Side-chain swaps in a minibinder against a bacterial prolyl isomerase

The target is a bacterial peptidyl-prolyl cis-trans isomerase, an enzyme that speeds rotation about the peptide bond preceding proline. Its site combines hydrophobic and polar side chains on strands with a border of loops and a short helical segment.

Target sequence: MVRITMENGKTIDLELDAQAAPITVENFLKLVNEGFYNGLTFHRIIPGFMIQGGCPEGTGMGGPGWHIKGEFARNGWKNPIKHERGVISMARAMDPNSAGSQFFIMHEDAPHLDGGYAAFGRVVSGMDVVDEIANTPTGFQDRPVTPVVMKTVEVIEG

Starting binder, 66 residues: MEELRRLLRSLREFFRRLRRYLGGNASEDFLRVYDALENYDEDDEEEVRRVMRMVEMFVMKLVSGR

Modelled complex:
Amino acid sequence: MVRITMENGKTIDLELDAQAAPITVENFLKLVNEGFYNGLTFHRIIPGFMIQGGCPEGTGMGGPGWHIKGEFARNGWKNPIKHERGVISMARAMDPNSAGSQFFIMHEDAPHLDGGYAAFGRVVSGMDVVDEIANTPTGFQDRPVTPVVMKTVEVIEG
Amino acid sequence: MEELRRLLRSLREFFRRLRRYLGGNASEDFLRVYDALENYDEDDEEEVRRVMRMVEMFVMKLVSGR
Repeated sequence: MVRITMENGKTIDLELDAQAAPITVENFLKLVNEGFYNGLTFHRIIPGFMIQGGCPEGTGMGGPGWHIKGEFARNGWKNPIKHERGVISMARAMDPNSAGSQFFIMHEDAPHLDGGYAAFGRVVSGMDVVDEIANTPTGFQDRPVTPVVMKTVEVIEG
Repeated sequence: MEELRRLLRSLREFFRRLRRYLGGNASEDFLRVYDALENYDEDDEEEVRRVMRMVEMFVMKLVSGR
């Protein structure tokens, strides 16, 4: 299980699904174990939709220096996870194999993403924290007015 | 075609939800897609495809990692 500890001490706990998206989960855990996400932000927040983060530059343009295979149906991979409230999924560019480190957590259901993005887990605790983040004031390009910082992202219970 | 129509109806409801959250802060691009989803002729296959492309481009920007 993975715990995101926000700068204010509040936590979000994620359960990952390696059966649905093994390459994605392996990549995410690699980045977590390296401390890659520590100090990064949720830089793009759209209430009623999702919160997006994990960009090392905080701009939406960065990544870890590599890309992974897109584990979703439109890319030939059976991924049964529906993009329901609390699901975590990988952001990408137009290339289906362009995900790197950026991810988003669903604030509300968005079934139009099903089959087009590699969902790989879900929030199991701290959905109220996701809701708080989703309601933070934003400005240009959905950027939060005050940075929303993930102090640490860590594997817990094992 | 029927699958595409079903998807656009779902997207119409999604954009209605987003509009409620955004209120007066909705961008011009958002409102253009929102209006297209509300007003396209469902029985016109060219309009269905056009609106689907418009929505796909906008949604791609929403979740882009670039």

The binder meets the site with helix 1, helix 3 and a short tail loop at positions 64 to 66. Every structure and effect described here comes from computer prediction of the interface, and none is measured. Each round makes one or two swaps in the binder and compares the result with the template, meaning the best design so far.

Q: Round 1 makes the swap R17Y in helix 1. The binder's Arg17 hydrogen-bonds to the backbone of target Gly48 and Asp109 and rests against Glu108. Can R17Y be regarded as beneficial for engaging the target?

A: No, it is predicted to be inconsequential, and the template stays. Tyr17 hydrogen-bonds to the backbone of target Pro47 and lies against Pro47 and Gly48. One set of loop contacts seems to replace another of similar worth.

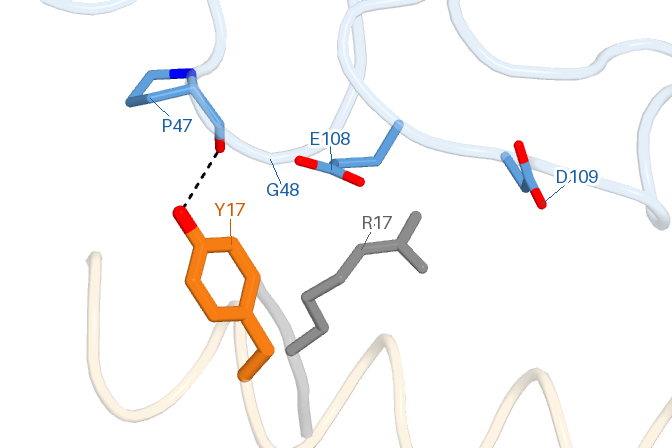
R17Y, with the old side chain in gray, the new one in orange, and target Pro47, Gly48, Glu108 and Asp109 in blue. Only one of the repeated predictions is pictured each time, with dashes for its possible hydrogen bonds; the description keeps to bonds found in a majority of the models.

Q: Round 2 pairs M52Y with V63I in helix 3. The binder's Met52 has no lasting contact, while Val63 sits against target Phe49, Phe104 and Tyr117. Is binding tightened or loosened?

A: Tightened, by the look of the prediction, and both swaps enter the template. Ile63 keeps the three aromatic partners and also reaches target Met50 and Leu113, while Tyr52 only grazes target Arg74. Isoleucine's extra carbon plausibly fills this hydrophobic pocket better, though neither swap is tested alone.

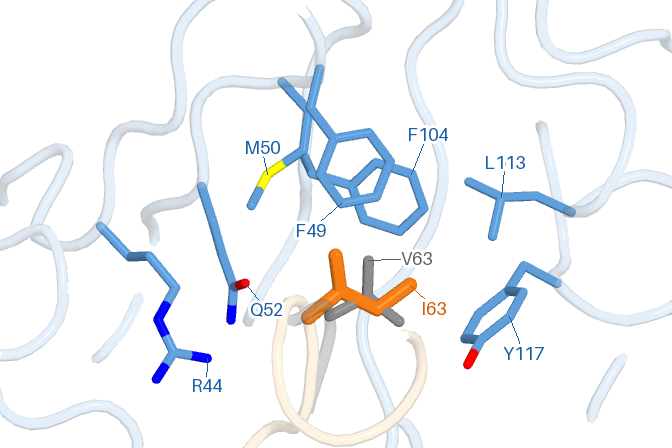
V63I among target Phe49, Met50, Phe104, Leu113 and Tyr117.

Q: Round 3 tries L62E in helix 3. The binder's Leu62 lies against target Ile46 and Phe49, and its backbone hydrogen-bonds to target Arg44. Does the swap help, hurt, or make no difference?

A: It hurts badly in the prediction and is dropped. The variant cannot be placed reliably on the target, so its contacts are unknown. A likely cause is the cost of taking a charged carboxylate out of water and setting it on a hydrophobic patch.

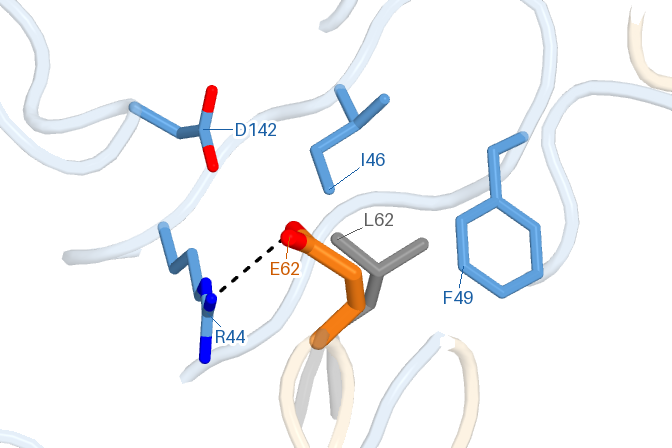
L62E with target Arg44, Ile46, Phe49 and Asp142.

Q: Round 4 brings G65A to the tail, where Gly65 shares a backbone-to-backbone hydrogen bond with target Arg92. How does this alter the interaction?

A: The modelled interaction is enhanced, and Ala65 joins the template. It keeps the hydrogen bond and adds contact with target Ala91, Arg92 and Gln102. The methyl group probably fills a small space, and it may also make the tail less floppy.

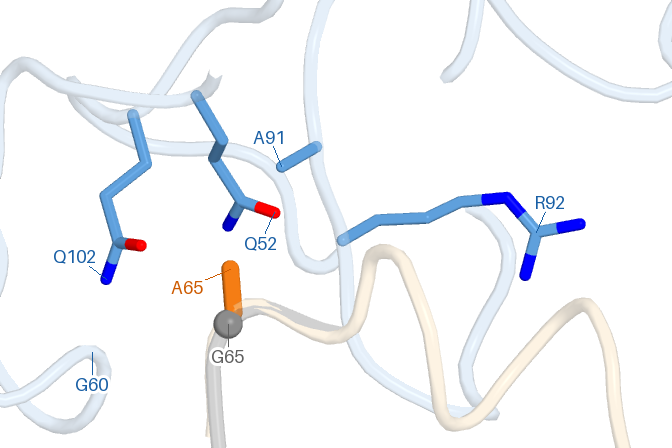
G65A with target Ala91, Arg92 and Gln102.

Q: Round 5 combines S10D in helix 1 with R66M in the tail. Ser10 just brushes target Pro111, and the Arg66 backbone hydrogen-bonds to that of target Gly60. Does binding drop?

A: No, predicted binding climbs, and both swaps are kept. Asp10 settles against target Pro111, while Met66 retains the backbone bond and touches target Met61. Closer packing at either position could explain the gain, and the two effects cannot be separated.

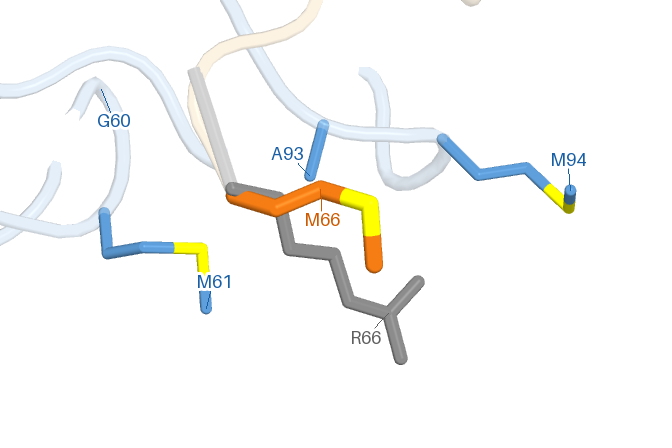
R66M with target Gly60, Met61, Ala93 and Met94.

Q: Round 6 tests S64V in the tail, where the Ser64 backbone hydrogen-bonds to target Gln52. Should this variant be considered a downgrade from the template?

A: Yes, a large predicted downgrade, so Ser64 stays. Val64 touches target Ala93 but loses the bond to Gln52. Binder Glu56 also loses its salt bridge to target Arg74, and binder Ile63 and Ala65 lose touch with target Met50 and Ala91, respectively. The bulkier side chain may push the tail into a shape that unsettles its neighbours.

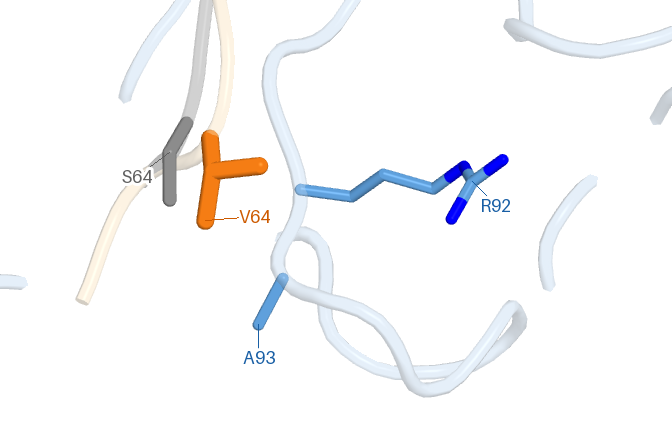
S64V with target Arg92 and Ala93.

Q: Round 7 makes A65N. The binder's Ala65 touches target Ala91, Arg92 and Gln102 and shares a backbone hydrogen bond with Arg92. Can the swap be counted as beneficial?

A: Yes, it is predicted to be beneficial, and Asn65 goes into the template. The earlier contacts remain, the side chain hydrogen-bonds to the backbone of target Ala93 and Ser98, and the residue's own backbone bonds to target Gln102. A compact amide seems well matched to the backbone groups lining this space.

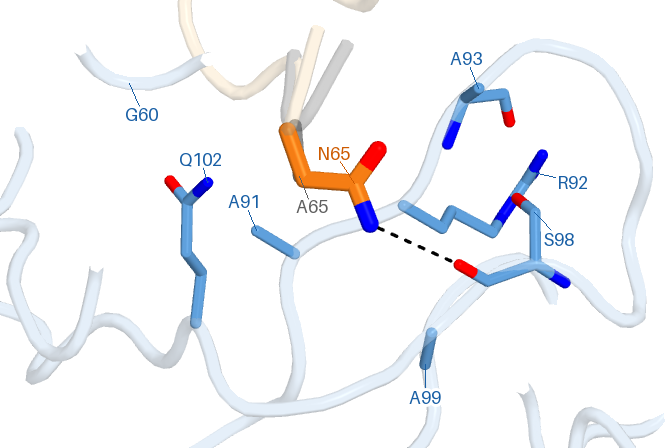
A65N with target Ala91, Arg92, Ala93, Ser98 and Gln102.

Q: Round 8 tries N65F. The binder's Asn65 touches target Ala91 and has hydrogen bonds with Arg92, Ala93, Ser98 and Gln102. With phenylalanine there, is binding tighter or looser?

A: Much looser, going by the prediction, and Asn65 is retained. Phe65 only skims its surroundings, and binder Ser64 and Met66 lose their backbone bonds to target Gln52 and Gly60. The ring cannot replace the amide's hydrogen bonds and is probably too big for a space that accepts alanine and asparagine.

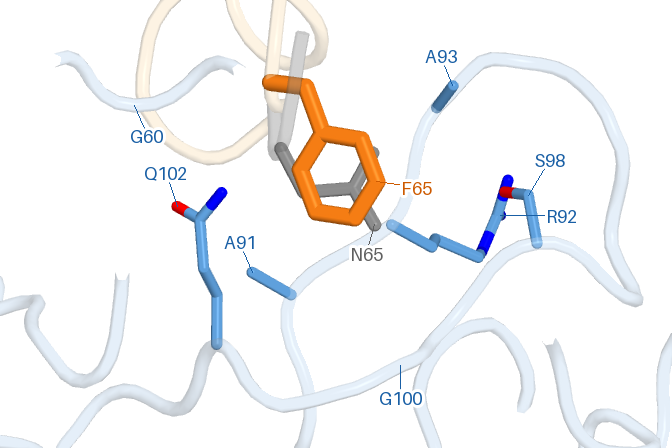
N65F with target Gly60, Ala91, Arg92, Ala93, Ser98 and Gln102.

Q: Round 9 repeats S64V, now next to Asn65. The Ser64 backbone still bonds to target Gln52. Is the swap helpful, harmful or neutral here?

A: Very harmful, as computed, and the template stands. Val64 makes only glancing contact with target Arg44, Gln52 and Arg92. The binder's Glu56 salt bridge goes again, and Leu62 and Ile63 part from target Ile46 and Met50. The preference for serine apparently holds with either neighbour at position 65.

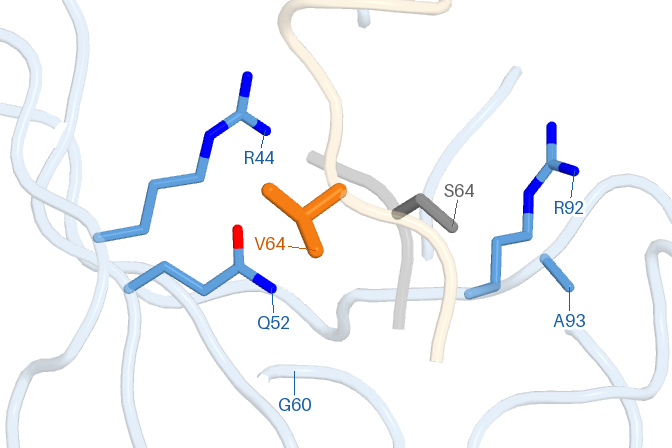
S64V with target Arg44, Gln52 and Arg92.

Q: Round 10 joins R17E to S64M. The binder's Arg17 bonds to target Gly48 and Asp109 and touches Glu108, while its Ser64 bonds to target Gln52. What happens to the interaction?

A: The predicted interaction is greatly diminished, and neither swap is kept. No dependable arrangement of the complex emerges. Glu17 might be repelled by the target's acidic Glu108 and Asp109, and Met64 might crowd the tail, but the loss cannot be assigned to either.

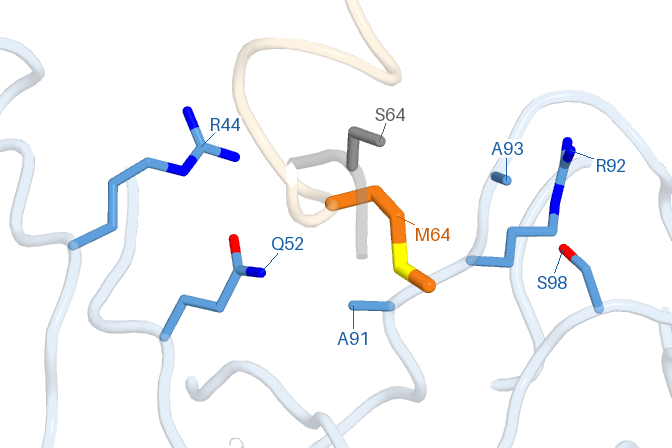
S64M with target Arg44, Gln52, Ala91 and Arg92.

Q: Round 11 combines S64V and M66R. Ser64 has its backbone bond to target Gln52, while Met66 has one to target Gly60 and now leans on target Ala93. Does binding fall?

A: Yes, computed binding falls steeply, leaving the template unchanged. Val64 meets target Met50, Gln52, Ala91 and Phe104, and Arg66 touches target Gly60 and Met61. However, both backbone bonds and the Glu56 salt bridge vanish, and binder Leu62 leaves target Ile46 and Phe49. Valine alone causes a large loss on this template, so the effect of Arg66 is unclear.

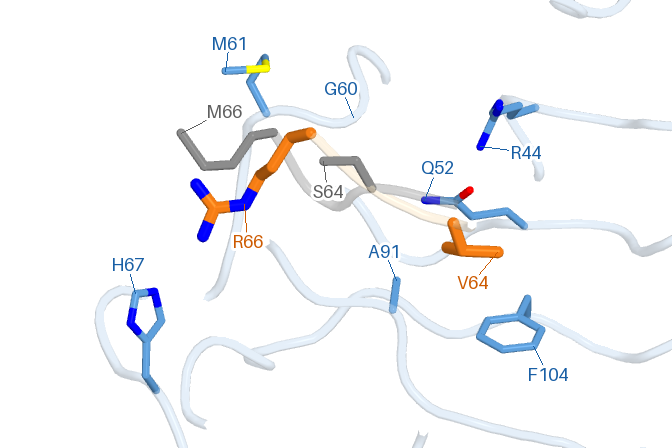
S64V and M66R with target Gln52, Gly60, Met61, Ala91 and Phe104.

Q: Round 12 makes Y21R in helix 1, where Tyr21 lies against target Pro47 and Gly48. Is this a downgrade from the template?

A: Yes, a predicted downgrade, so Tyr21 remains. Arg21 keeps both contacts and forms a salt bridge with target Glu108. Binder Arg17 also pairs with Glu108 but gives up its bonds to the backbone of target Gly48 and Asp109. The new salt bridges may be worth less than those bonds and the ring's packing.

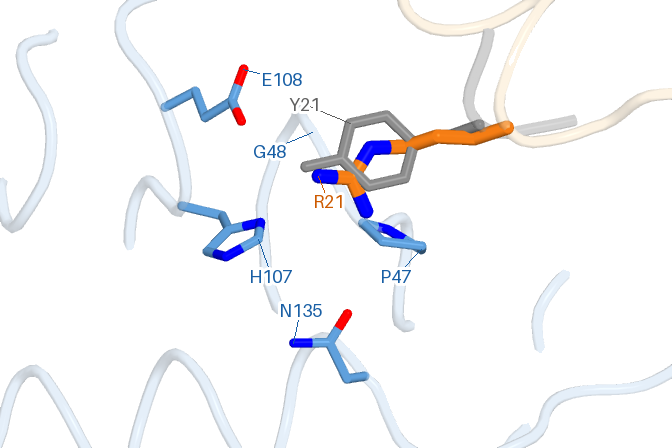
Y21R with target Pro47, Gly48 and Glu108.

Q: Round 13 puts L11F and L18R into helix 1. Leu11 touches target His112, and Leu18 touches target Gly48. Does the pair benefit engagement of the target?

A: No, it is predicted to be strongly detrimental and is set aside. Phe11 still meets His112, while Arg18 reaches target Ile46 and forms a salt bridge with target Asp142. Despite some gains elsewhere, binder Asp10, Phe14 and Arg17 lose their respective links to target Pro111, His112 and Gly48. This suggests that one or both swaps disturb how helix 1 sits.

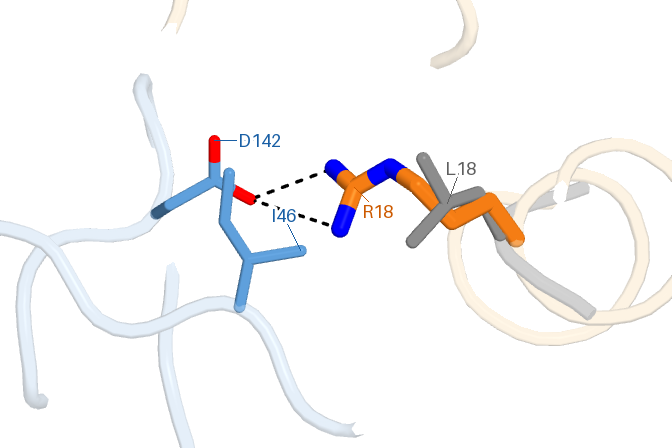
L18R with target Ile46 and Asp142, the old binder laid onto the new pose.

Q: Round 14 pairs M60Y in helix 3 with M66Y in the tail. The binder's Met60 rests on target Met94, and its Met66 touches target Ala93 and bonds to Gly60. Does binding tighten or loosen?

A: It loosens sharply in the model, and both methionines stay. Tyr60 touches target Ala93 and Met94 and hydrogen-bonds to the latter's backbone. Tyr66 keeps the Gly60 bond, touches target Met61 and hydrogen-bonds to target Arg44. These contacts look favorable and do not explain the loss.

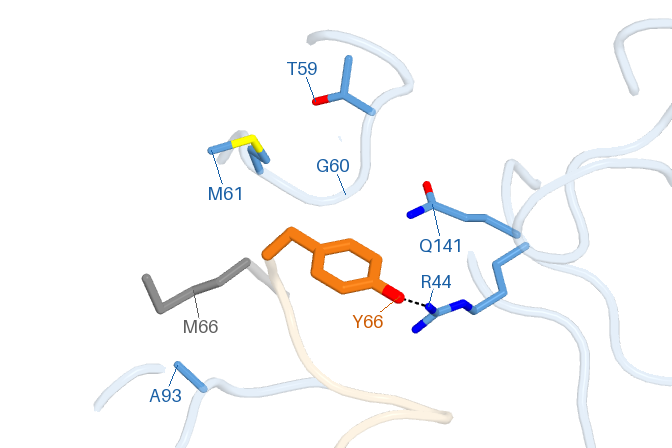
M66Y with target Arg44, Gly60, Met61 and Ala93.

Q: Round 15 combines D10V and I63A. Asp10 rests on target Pro111, and Ile63 sits among target Phe49, Met50, Phe104, Leu113 and Tyr117. How does the pair rate: helps, hurts, or neutral?

A: It hurts predicted binding severely and is discarded. Val10 merely brushes target His112, and Ala63 does the same with target Met61. The binder shifts, losing its backbone bonds to target Arg44 and Gln52 and its salt bridge to Arg74. An emptied hydrophobic pocket is a plausible cause, although D10V may contribute.

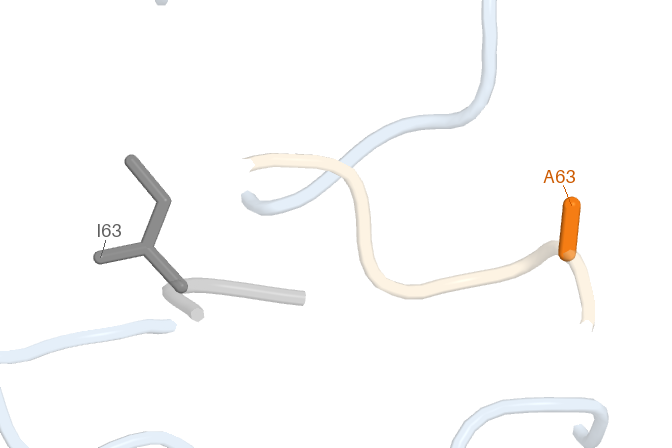
I63A with the old binder laid onto the new pose and no target residue near enough to draw.

Q: Round 16 tries L62V. The binder's Leu62 covers target Ile46 and Phe49 and bonds through its backbone to Arg44. How does valine change the interaction?

A: The computed interaction is much diminished, so Leu62 is kept. Val62 holds on to Arg44 and Phe49 but no longer reaches Ile46. Binder Asp10 loses target Pro111, and Asn65 loses its backbone bond to target Gln102. Valine is probably too short to span the patch.

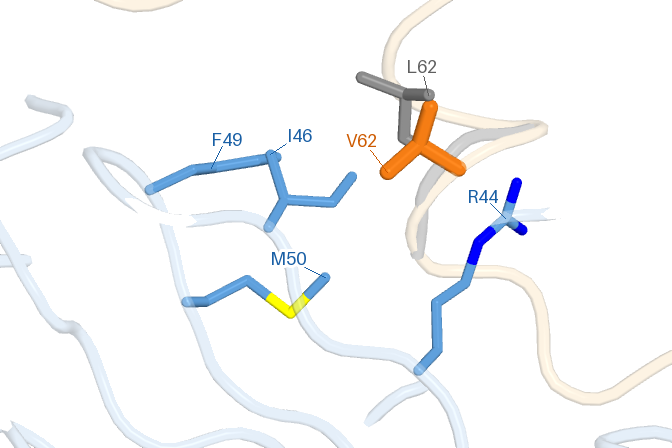
L62V with target Arg44, Ile46, Phe49 and Met50.

Q: Round 17 tests L62W, replacing the same leucine that meets target Arg44, Ile46 and Phe49. Does binding drop with tryptophan?

A: Yes, it is expected to drop a long way, and the template stands. Trp62 keeps Arg44 and Ile46 but loses Phe49, and binder Asn65 comes away from target Ala91 and Arg92. The large ring may displace the tail. Together with glutamate and valine, it suggests that this position needs both a hydrophobic side chain and a close match in size.

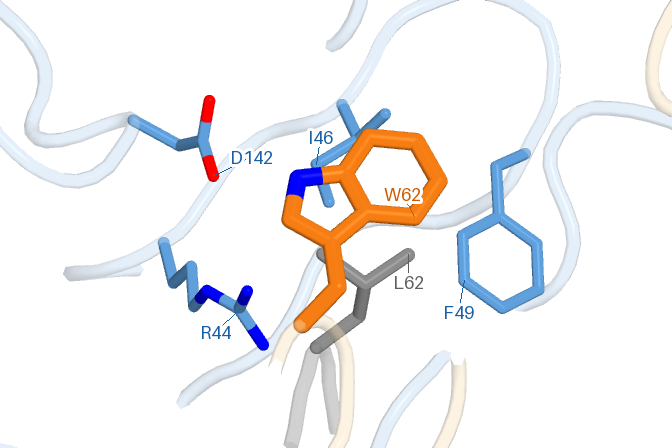
L62W with target Arg44, Ile46, Phe49 and Asp142.

Q: Round 18 joins Y21R to V59I in helix 3. Tyr21 lies against target Pro47 and Gly48, while Val59 lightly touches target Phe49, His112 and Leu113. Should this variant count as a downgrade?

A: Yes, a large one in the prediction, and neither swap is adopted. Arg21 bonds to the backbone of target Pro47 and pairs with Glu108, while Ile59 meets target His112. Binder Arg17 again loses its bond to target Gly48, and Asp10 leaves target Pro111. Since Y21R alone costs less, V59I seems to add to the loss, perhaps through crowding.

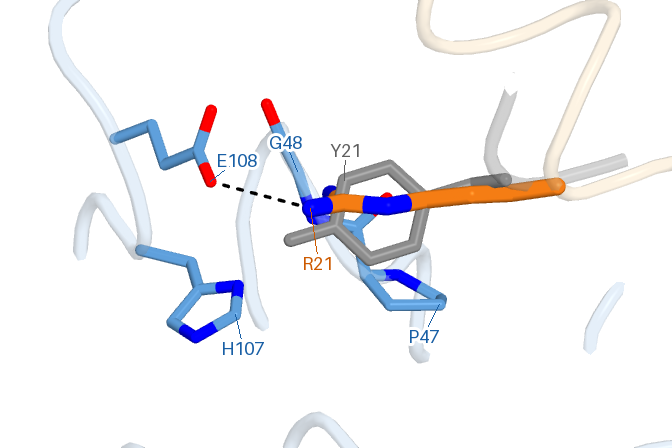
Y21R with target Pro47, Gly48, His107 and Glu108.

The best design overall is the template from round 7, which differs from the start by S10D, M52Y, V63I, G65N and R66M. It is predicted to bind far better than the start, and its interface is modelled with confidence.

Final binder: MEELRRLLRDLREFFRRLRRYLGGNASEDFLRVYDALENYDEDDEEEVRRVYRMVEMFVMKLISNM

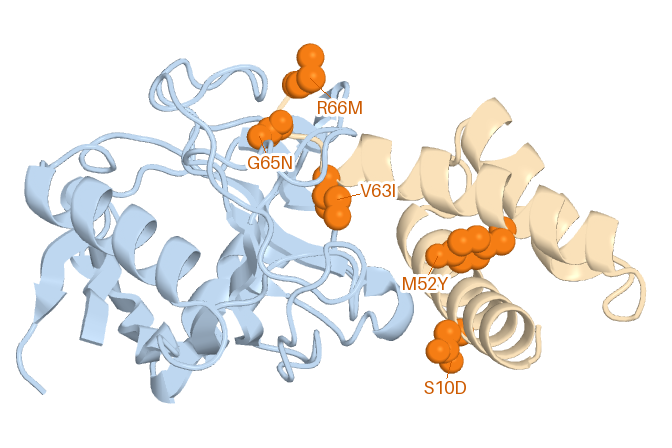
The whole final complex, with the target pale blue, the binder pale orange and the side chains that differ from the start as orange spheres.

The predictions favor a binder anchored by the end of helix 3 and the tail. They prefer leucine at position 62, across target Ile46 and Phe49, and asparagine at 65, bonding to the backbone of target Ala93 and Ser98. Between these, serine at 64 preserves the backbone bond to target Gln52, and isoleucine at 63 fills the hydrophobic pocket. Ile63 is favored jointly with Tyr52, as Met66 is with Asp10, so their individual worth is uncertain.

Support comes from binder Tyr52 and Glu56 at target Arg74, binder Met57 and Met60 at target Met94, and binder Leu11 and Phe14 at target His112. Position 17 accepts arginine or tyrosine, while 21 does better with tyrosine than arginine.

The predictions argue against a charged, shorter or much larger side chain at 62, extra bulk at 64 and a large ring at 65. On paired evidence only, they also discourage shrinking 63, placing tyrosines at 60 and 66, and combining Phe11 with Arg18. Above all, they favor side chains that fit without disturbing the binder's existing hydrogen bonds and hydrophobic packing.